Client: My target is a thioredoxin domain-containing protein from Flavobacterium, possibly just one domain: MKNLKLVVALFLVSFGAFAQTESKVYAVVTKADWCPTCKEHGTRVITEVLPLYKEPVVSILVYDVTDSETKKASSVALESLGIDKEITKRNVTGEIAFINAKTKKIISRISVAKSNEQIKKAFDQAIIKSKLN

The starting nanobody is: QVQLQESGGGLVQAGGSLRLSCAASGSDISRYTITWYRQAPGKQREWVATMLDFAVLLYASSVEGRFTLSRDNAKNTVYLQMNSLKPEDTAVYYCNLVRRGRRYWGQGTQVTVSS

Here is the predicted structure of the unmutated complex.
Amino acid sequence: MKNLKLVVALFLVSFGAFAQTESKVYAVVTKADWCPTCKEHGTRVITEVLPLYKEPVVSILVYDVTDSETKKASSVALESLGIDKEITKRNVTGEIAFINAKTKKIISRISVAKSNEQIKKAFDQAIIKSKLN
Amino acid sequence: QVQLQESGGGLVQAGGSLRLSCAASGSDISRYTITWYRQAPGKQREWVATMLDFAVLLYASSVEGRFTLSRDNAKNTVYLQMNSLKPEDTAVYYCNLVRRGRRYWGQGTQVTVSS
């Protein structure tokens, strides 16, 4: 009886951790307040697309390059995840970069100027590709 | 089903502050993306702020630096702290919860900023 209760408790904790690491994609949105593409399309993507993709399968991150202070602040998470160099070497605003959380490599990229349907497809394909590696 | 109740609106002078609340029942608010919209008479609904998760907060440029999102999981409530209010902020404010294509709206709360 005691051992069964202990096994159940440990099992439940393990389920949460296991589910979060099986197939995970980092979706990194690079933005700036001065970016015309971000101004024109950013609200639509934020309100209509990004909310469809959440933990544990997708972690959405924002890299805000508006100025040096926003860049420093938003890069902290990228550095802790080991993906800062992959993101910063391209330096394109108004873009979503999909990164395999396990390998830390770029899967694909898409502009926020694309349609909601195209961006959703890019998310879905990135998730599929993350499972293949 | 999930039900939302906005509160905290009212009349305030320019430069003042209000805190809006969006309280949810029927589901855990932490499972949702929470968005605030506002609509002034004769204008289109305008995006204000989005909480994608506890660490990813996004604001419209018109409110950035003045408005702050926060959440109290124990009360199952999201807050919009509105500081340095301007007459242009006058609107009905709506809370919206989104998960996997399902959207839930509150009834709205009126914010009026007088000069």

How does it sit?

Consultant: It has no reliable placement on the target. All structures and outcomes here are predictions, with no measured affinities behind them.

Client: Take G101R in the binder's CDR3, with no established contacts to lose. True or false: predicted binding changes very little.

Consultant: False; predicted binding improves, and R101 stays. The binder gains a defined pose, with R101 grazing target L52 and Y53, though such light contact hardly explains the gain.

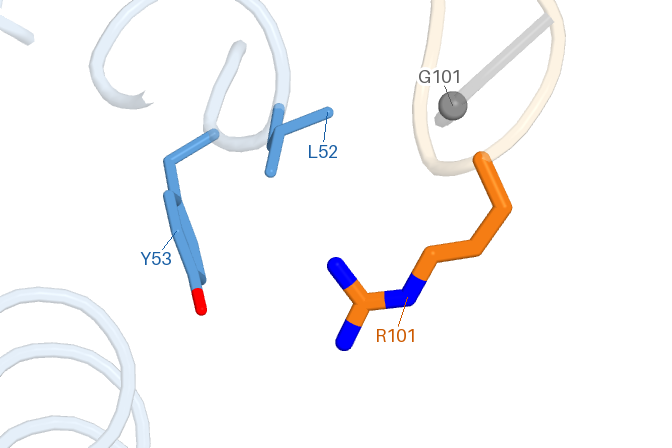
G101R near target L52 and Y53, with the old residue gray, the new orange and the target's blue. These views use one predicted model apiece and draw its polar contacts as dashes; some don't hold up in repeat predictions, and the text doesn't count them.

Client: In CDR1, T33 rests on target P51. Would T33V give a firmer predicted hold?

Consultant: Yes, firmer in the model, so it is kept. Valine packs against target P51 and K54 as the pose shifts. Replacing a hydroxyl with a methyl probably suits the nonpolar proline ring.

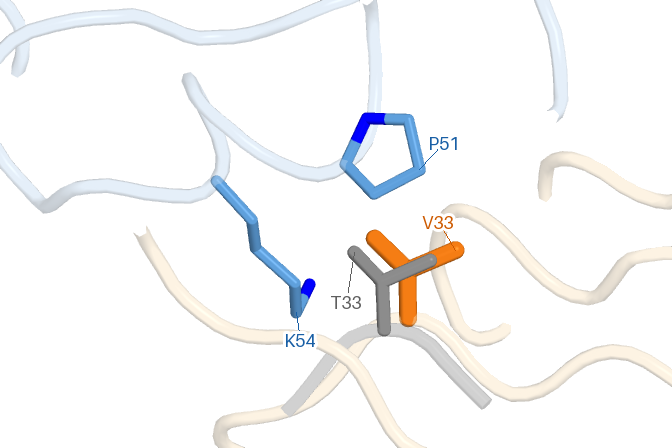
T33V beside target P51 and K54.

Client: In CDR2, L52 touches target L50, and its backbone hydrogen-bonds to target K54. True or false: L52Y boosts predicted affinity.

Consultant: False; predicted affinity falls, so leucine stays. Tyrosine keeps those contacts, adds packing on target Y53, K54 and I60, and hydrogen-bonds to Y53's backbone. Burying its hydroxyl may cost more than these additions repay.

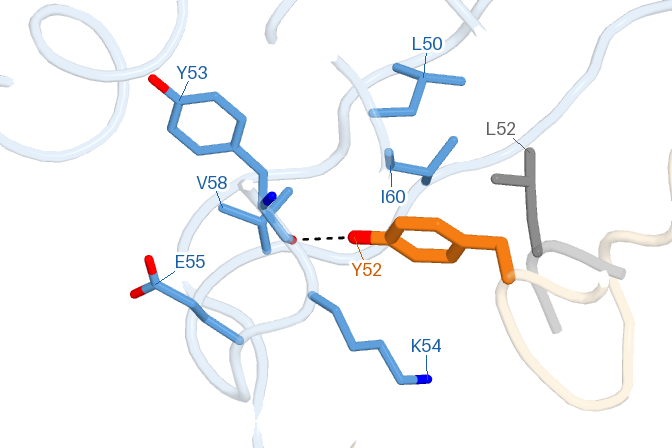
L52Y among target L50, Y53, K54 and I60.

Client: CDR2's T50 lies against target I46. Does T50E damage the interface?

Consultant: Yes, predicted binding suffers badly, and no dependable pose remains. The likely problem is a charge pressed against a hydrophobic side chain.

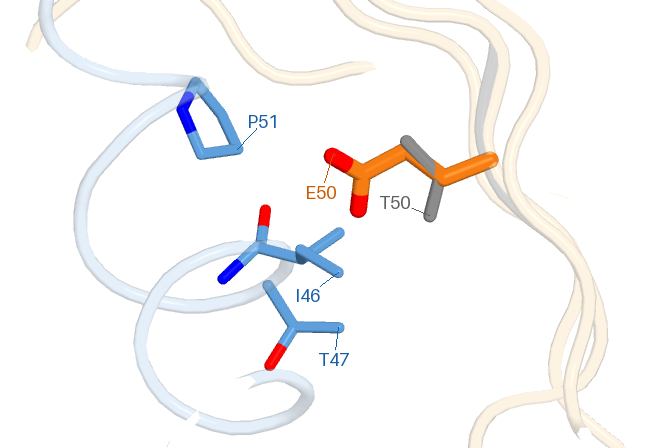
T50E overlaid on the earlier pose, near target I46, T47 and P51.

Client: CDR3's V98 contacts target P51. True or false: against the best design so far, V98T changes predicted binding very little.

Consultant: True, computed binding is about level, and valine stays. Threonine also contacts P51, probably because its branched shape resembles valine's.

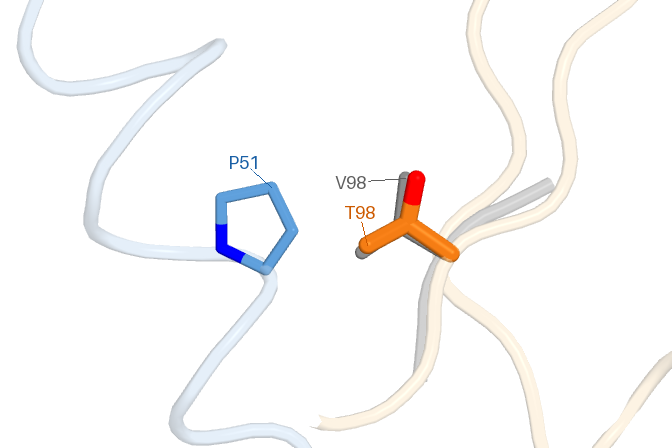
V98T beside target P51.

Client: Binder V33 touches target P51 and K54, while R101 now lies near the similarly charged target K120. Would V33E with R101K hold more firmly in the model?

Consultant: No, the predicted hold is far weaker, with no trustworthy placement. I suspect the charge against P51, since R101K is conservative, but neither edit is isolated.

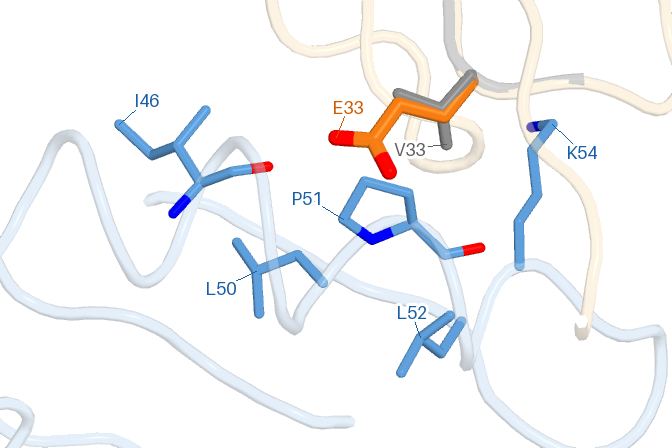
V33E overlaid on the earlier pose, near target L50, P51 and K54.

Client: Binder R31 brushes target K54, V33 covers target P51 and K54, and V56 meets target V62. True or false: R31K, V33A and V56E together raise predicted affinity.

Consultant: False; it drops steeply in the prediction, and the pose becomes uncertain. Alanine may leave a gap, and glutamate may suit nonpolar V62 poorly.

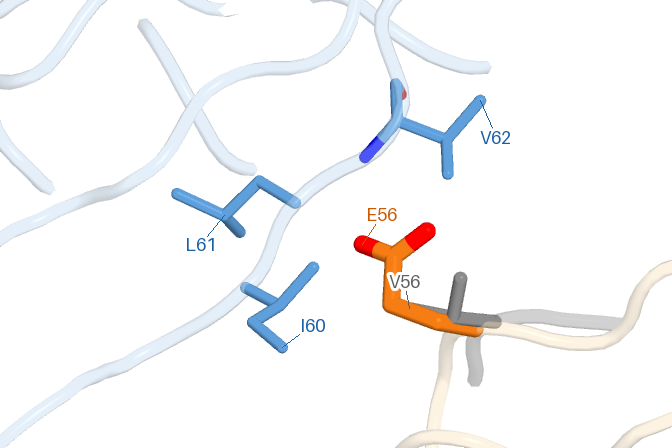
V56E near target I60, L61 and V62.

Client: Binder Y32 skims target K54, V98 rests on target P51, and R99 has no consistent partner. Do Y32N, V98G and R99K together harm the interface?

Consultant: Yes, modelled binding suffers greatly, and the mutant cannot be placed reliably. Glycine removes a side chain from P51, a plausible cause, although the other edits may contribute.

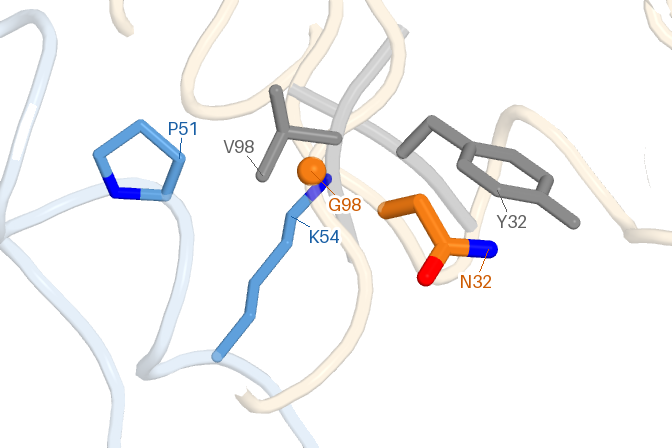
V98G and Y32N near target P51 and K54.

Client: Binder L52 still meets target L50 and K54, V56 meets target V62, and R100 grazes target P51, L52 and E55. True or false: combining L52F, V56T and R100D barely changes predicted binding.

Consultant: False; predicted binding improves, and all three join R101 and V33. F52 packs against target L50, P51 and I60 but loses the K54 hydrogen bond. T56 keeps V62 and hydrogen-bonds to target I60's backbone. D100 has no lasting contact, and binder T50 leaves target I46. A ring without tyrosine's hydroxyl may suit this hydrophobic patch, but credit belongs to the group.

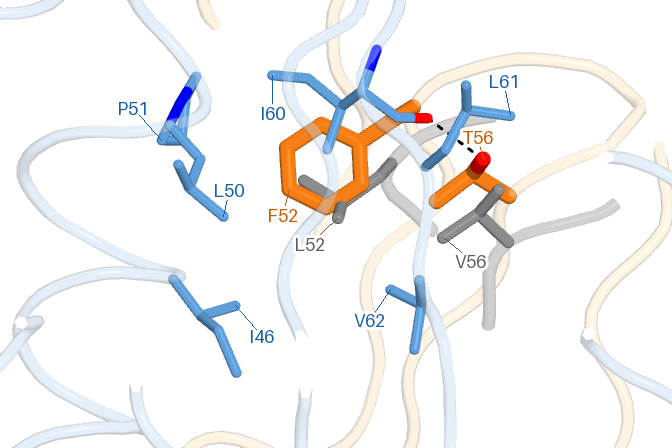
L52F and V56T among target L50, P51, I60 and V62.

Client: Binder Y32 now lacks a regular partner, and CDR2's L58 lies on target I46 and V62. Would Y32D with L58S tighten the modelled hold?

Consultant: No, the modelled hold is much looser, without a credible pose. Small, polar serine probably leaves that nonpolar pair uncovered, though aspartate could also matter.

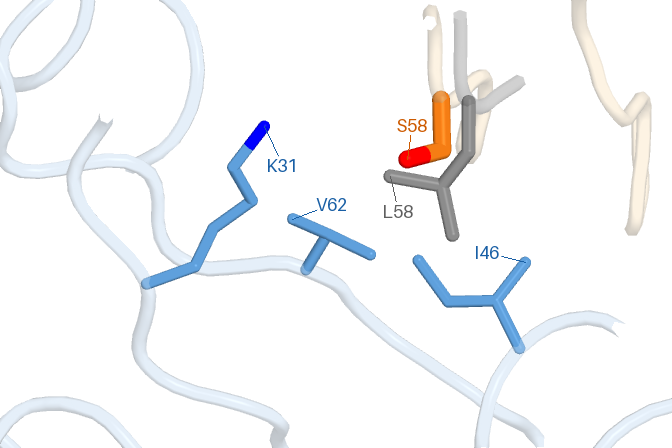
L58S near target K31, I46 and V62.

Client: Binder V33 and V98 both touch target P51. True or false: V33M with V98I boosts predicted affinity.

Consultant: False; predicted affinity falls sharply, and placement becomes unreliable. Both replacements are hydrophobic but larger, suggesting limited room around P51.

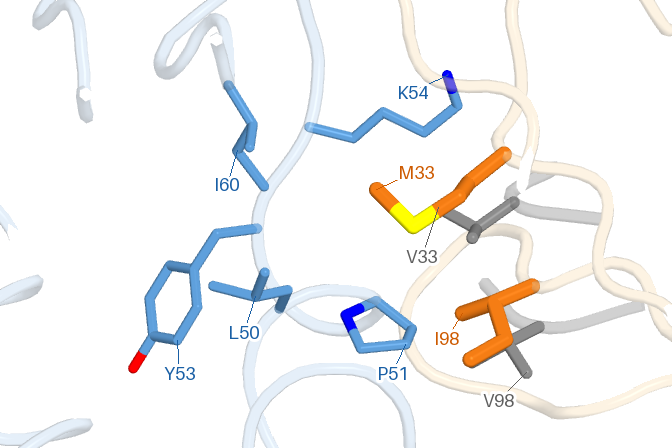
V33M and V98I around target L50, P51 and K54.

Client: Binder F52 sits against target L50, P51 and I60. Does F52N damage the interface?

Consultant: Yes, computed binding suffers severely, and no clear pose survives. This single edit suggests the position needs hydrophobic bulk, which asparagine lacks.

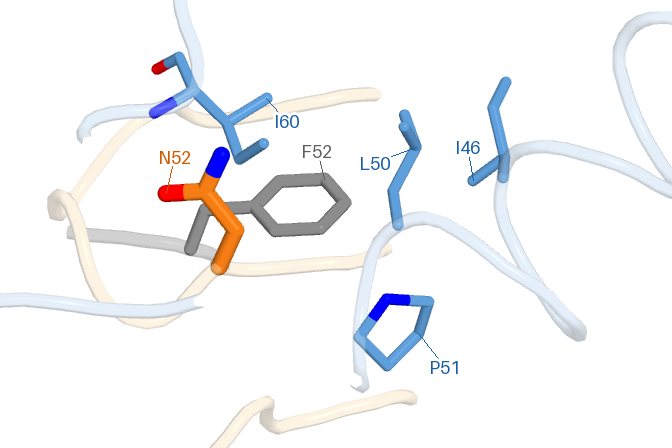
F52N overlaid on the earlier pose, among target I46, L50, P51 and I60.

Client: Binder D28 has no stable contact, D53 lies near the likewise negative target E55, and L58 covers target I46 and V62. True or false: D28V, D53S and L58M together leave predicted binding much the same.

Consultant: False; predicted binding improves, making this the best design so far. M58 keeps both contacts and reaches target K31, while V28 and S53 have no steady partners. F52 gains target I46 and regains the backbone bond to K54. Reduced repulsion and methionine's reach may both help.

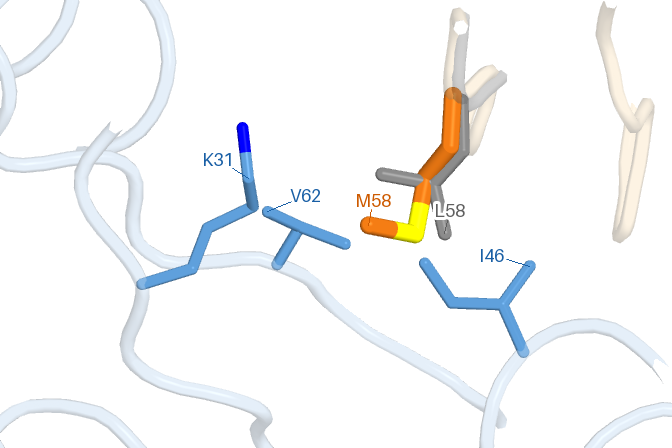
L58M beside target K31, I46 and V62.

Client: Binder Y32 again brushes target K54. Would Y32N alone give a firmer predicted hold?

Consultant: No, a weaker one is predicted. N32 packs against K54, but F52 loses its I46 contact and K54 bond, and M58 loses K31. Those losses may outweigh the local gain.

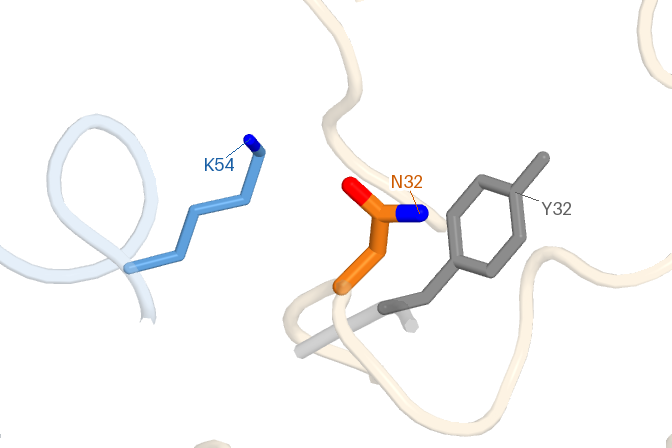
Y32N beside target K54.

Client: Binder R31 grazes target K54, and A55 has no consistent contact. True or false: R31E with A55V raises predicted affinity.

Consultant: False; predicted affinity stays about level, so neither is kept. E31 only skims K54, V55 brushes target L61, and F52's backbone bond disappears. An opposite charge apparently offers little without close pairing.

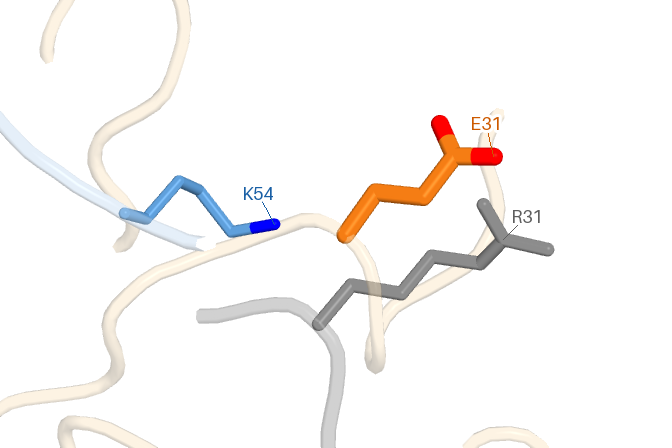
R31E near target K54.

Client: Binder T56 packs against target I60 and hydrogen-bonds to its backbone. Does reverting it, T56V, hurt the interface?

Consultant: Yes, predicted binding suffers heavily. Valine touches target I60 and L61 but has no hydroxyl for that bond, and F52's bond to K54 also goes. Valine served in earlier designs, so the hydroxyl's value probably depends on its surroundings.

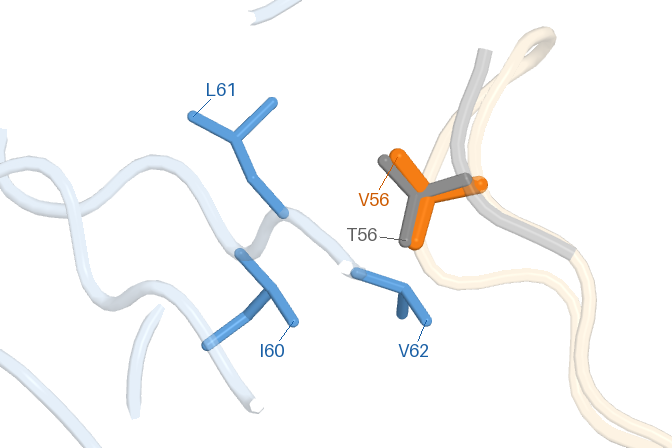
T56V beside target I60, L61 and V62.

Client: Neither L57 in CDR2 nor R99 in CDR3 has a steady target partner. True or false: L57K with R99E changes predicted binding very little.

Consultant: False; predicted binding improves, and both are kept. E99 forms a salt bridge with target K54, while K57 stays unengaged. Binder R31 gains packing and a backbone bond with target E55, and Y32 settles against K54. F52 loses P51 and its K54 bond, and T56 loses its I60 bond. The salt bridge plausibly helps, though it is not isolated.

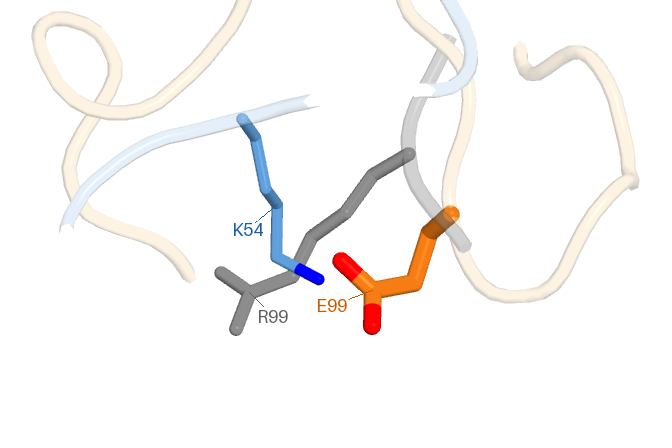
R99E beside target K54.

Client: Which design is best overall?

Consultant: That last mutant, predicted to bind far better than the start, with a confidently modelled interface: QVQLQESGGGLVQAGGSLRLSCAASGSVISRYVITWYRQAPGKQREWVATMFSFATKMYASSVEGRFTLSRDNAKNTVYLQMNSLKPEDTAVYYCNLVEDRRRYWGQGTQVTVSS

It carries D28V, T33V, L52F, D53S, V56T, L57K, L58M, R99E, R100D and G101R.

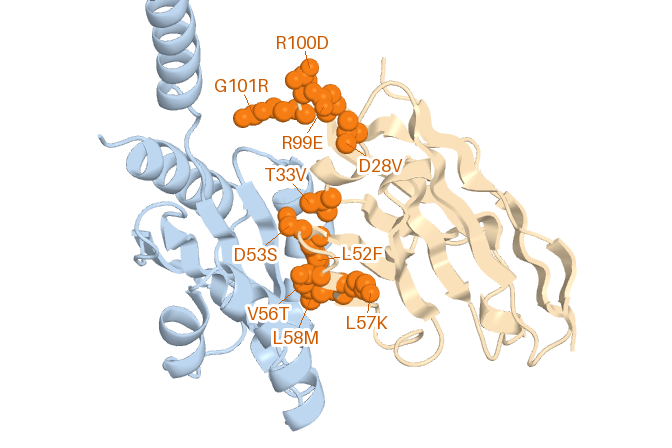
The final complex, with the target pale blue, the binder pale orange and changed side chains as orange spheres.

Client: What does this target want from a binder?

Consultant: The predictions favor a closely fitted hydrophobic center. Binder F52 covers target I46, L50, I60 and V62, M58 covers target K31, I46 and V62, and valine-sized residues at 33 and 98 meet target P51. Binder F54 adds target L61 and L81, while framework Y37 and W47 lean on the helix around target T47.

Around that center, they favor well-placed polar groups. Binder E99 pairs with target K54, and S53 now hydrogen-bonds to target E55 and I60's backbone. Threonine is preferred at binder 56 and tyrosine at 32.

They argue against charge at binder 50 and against tyrosine or asparagine at 52. Less certainly, because those edits come in groups, they discourage glutamate at 33 or 56, serine at 58, and shrinking or enlarging the two valines.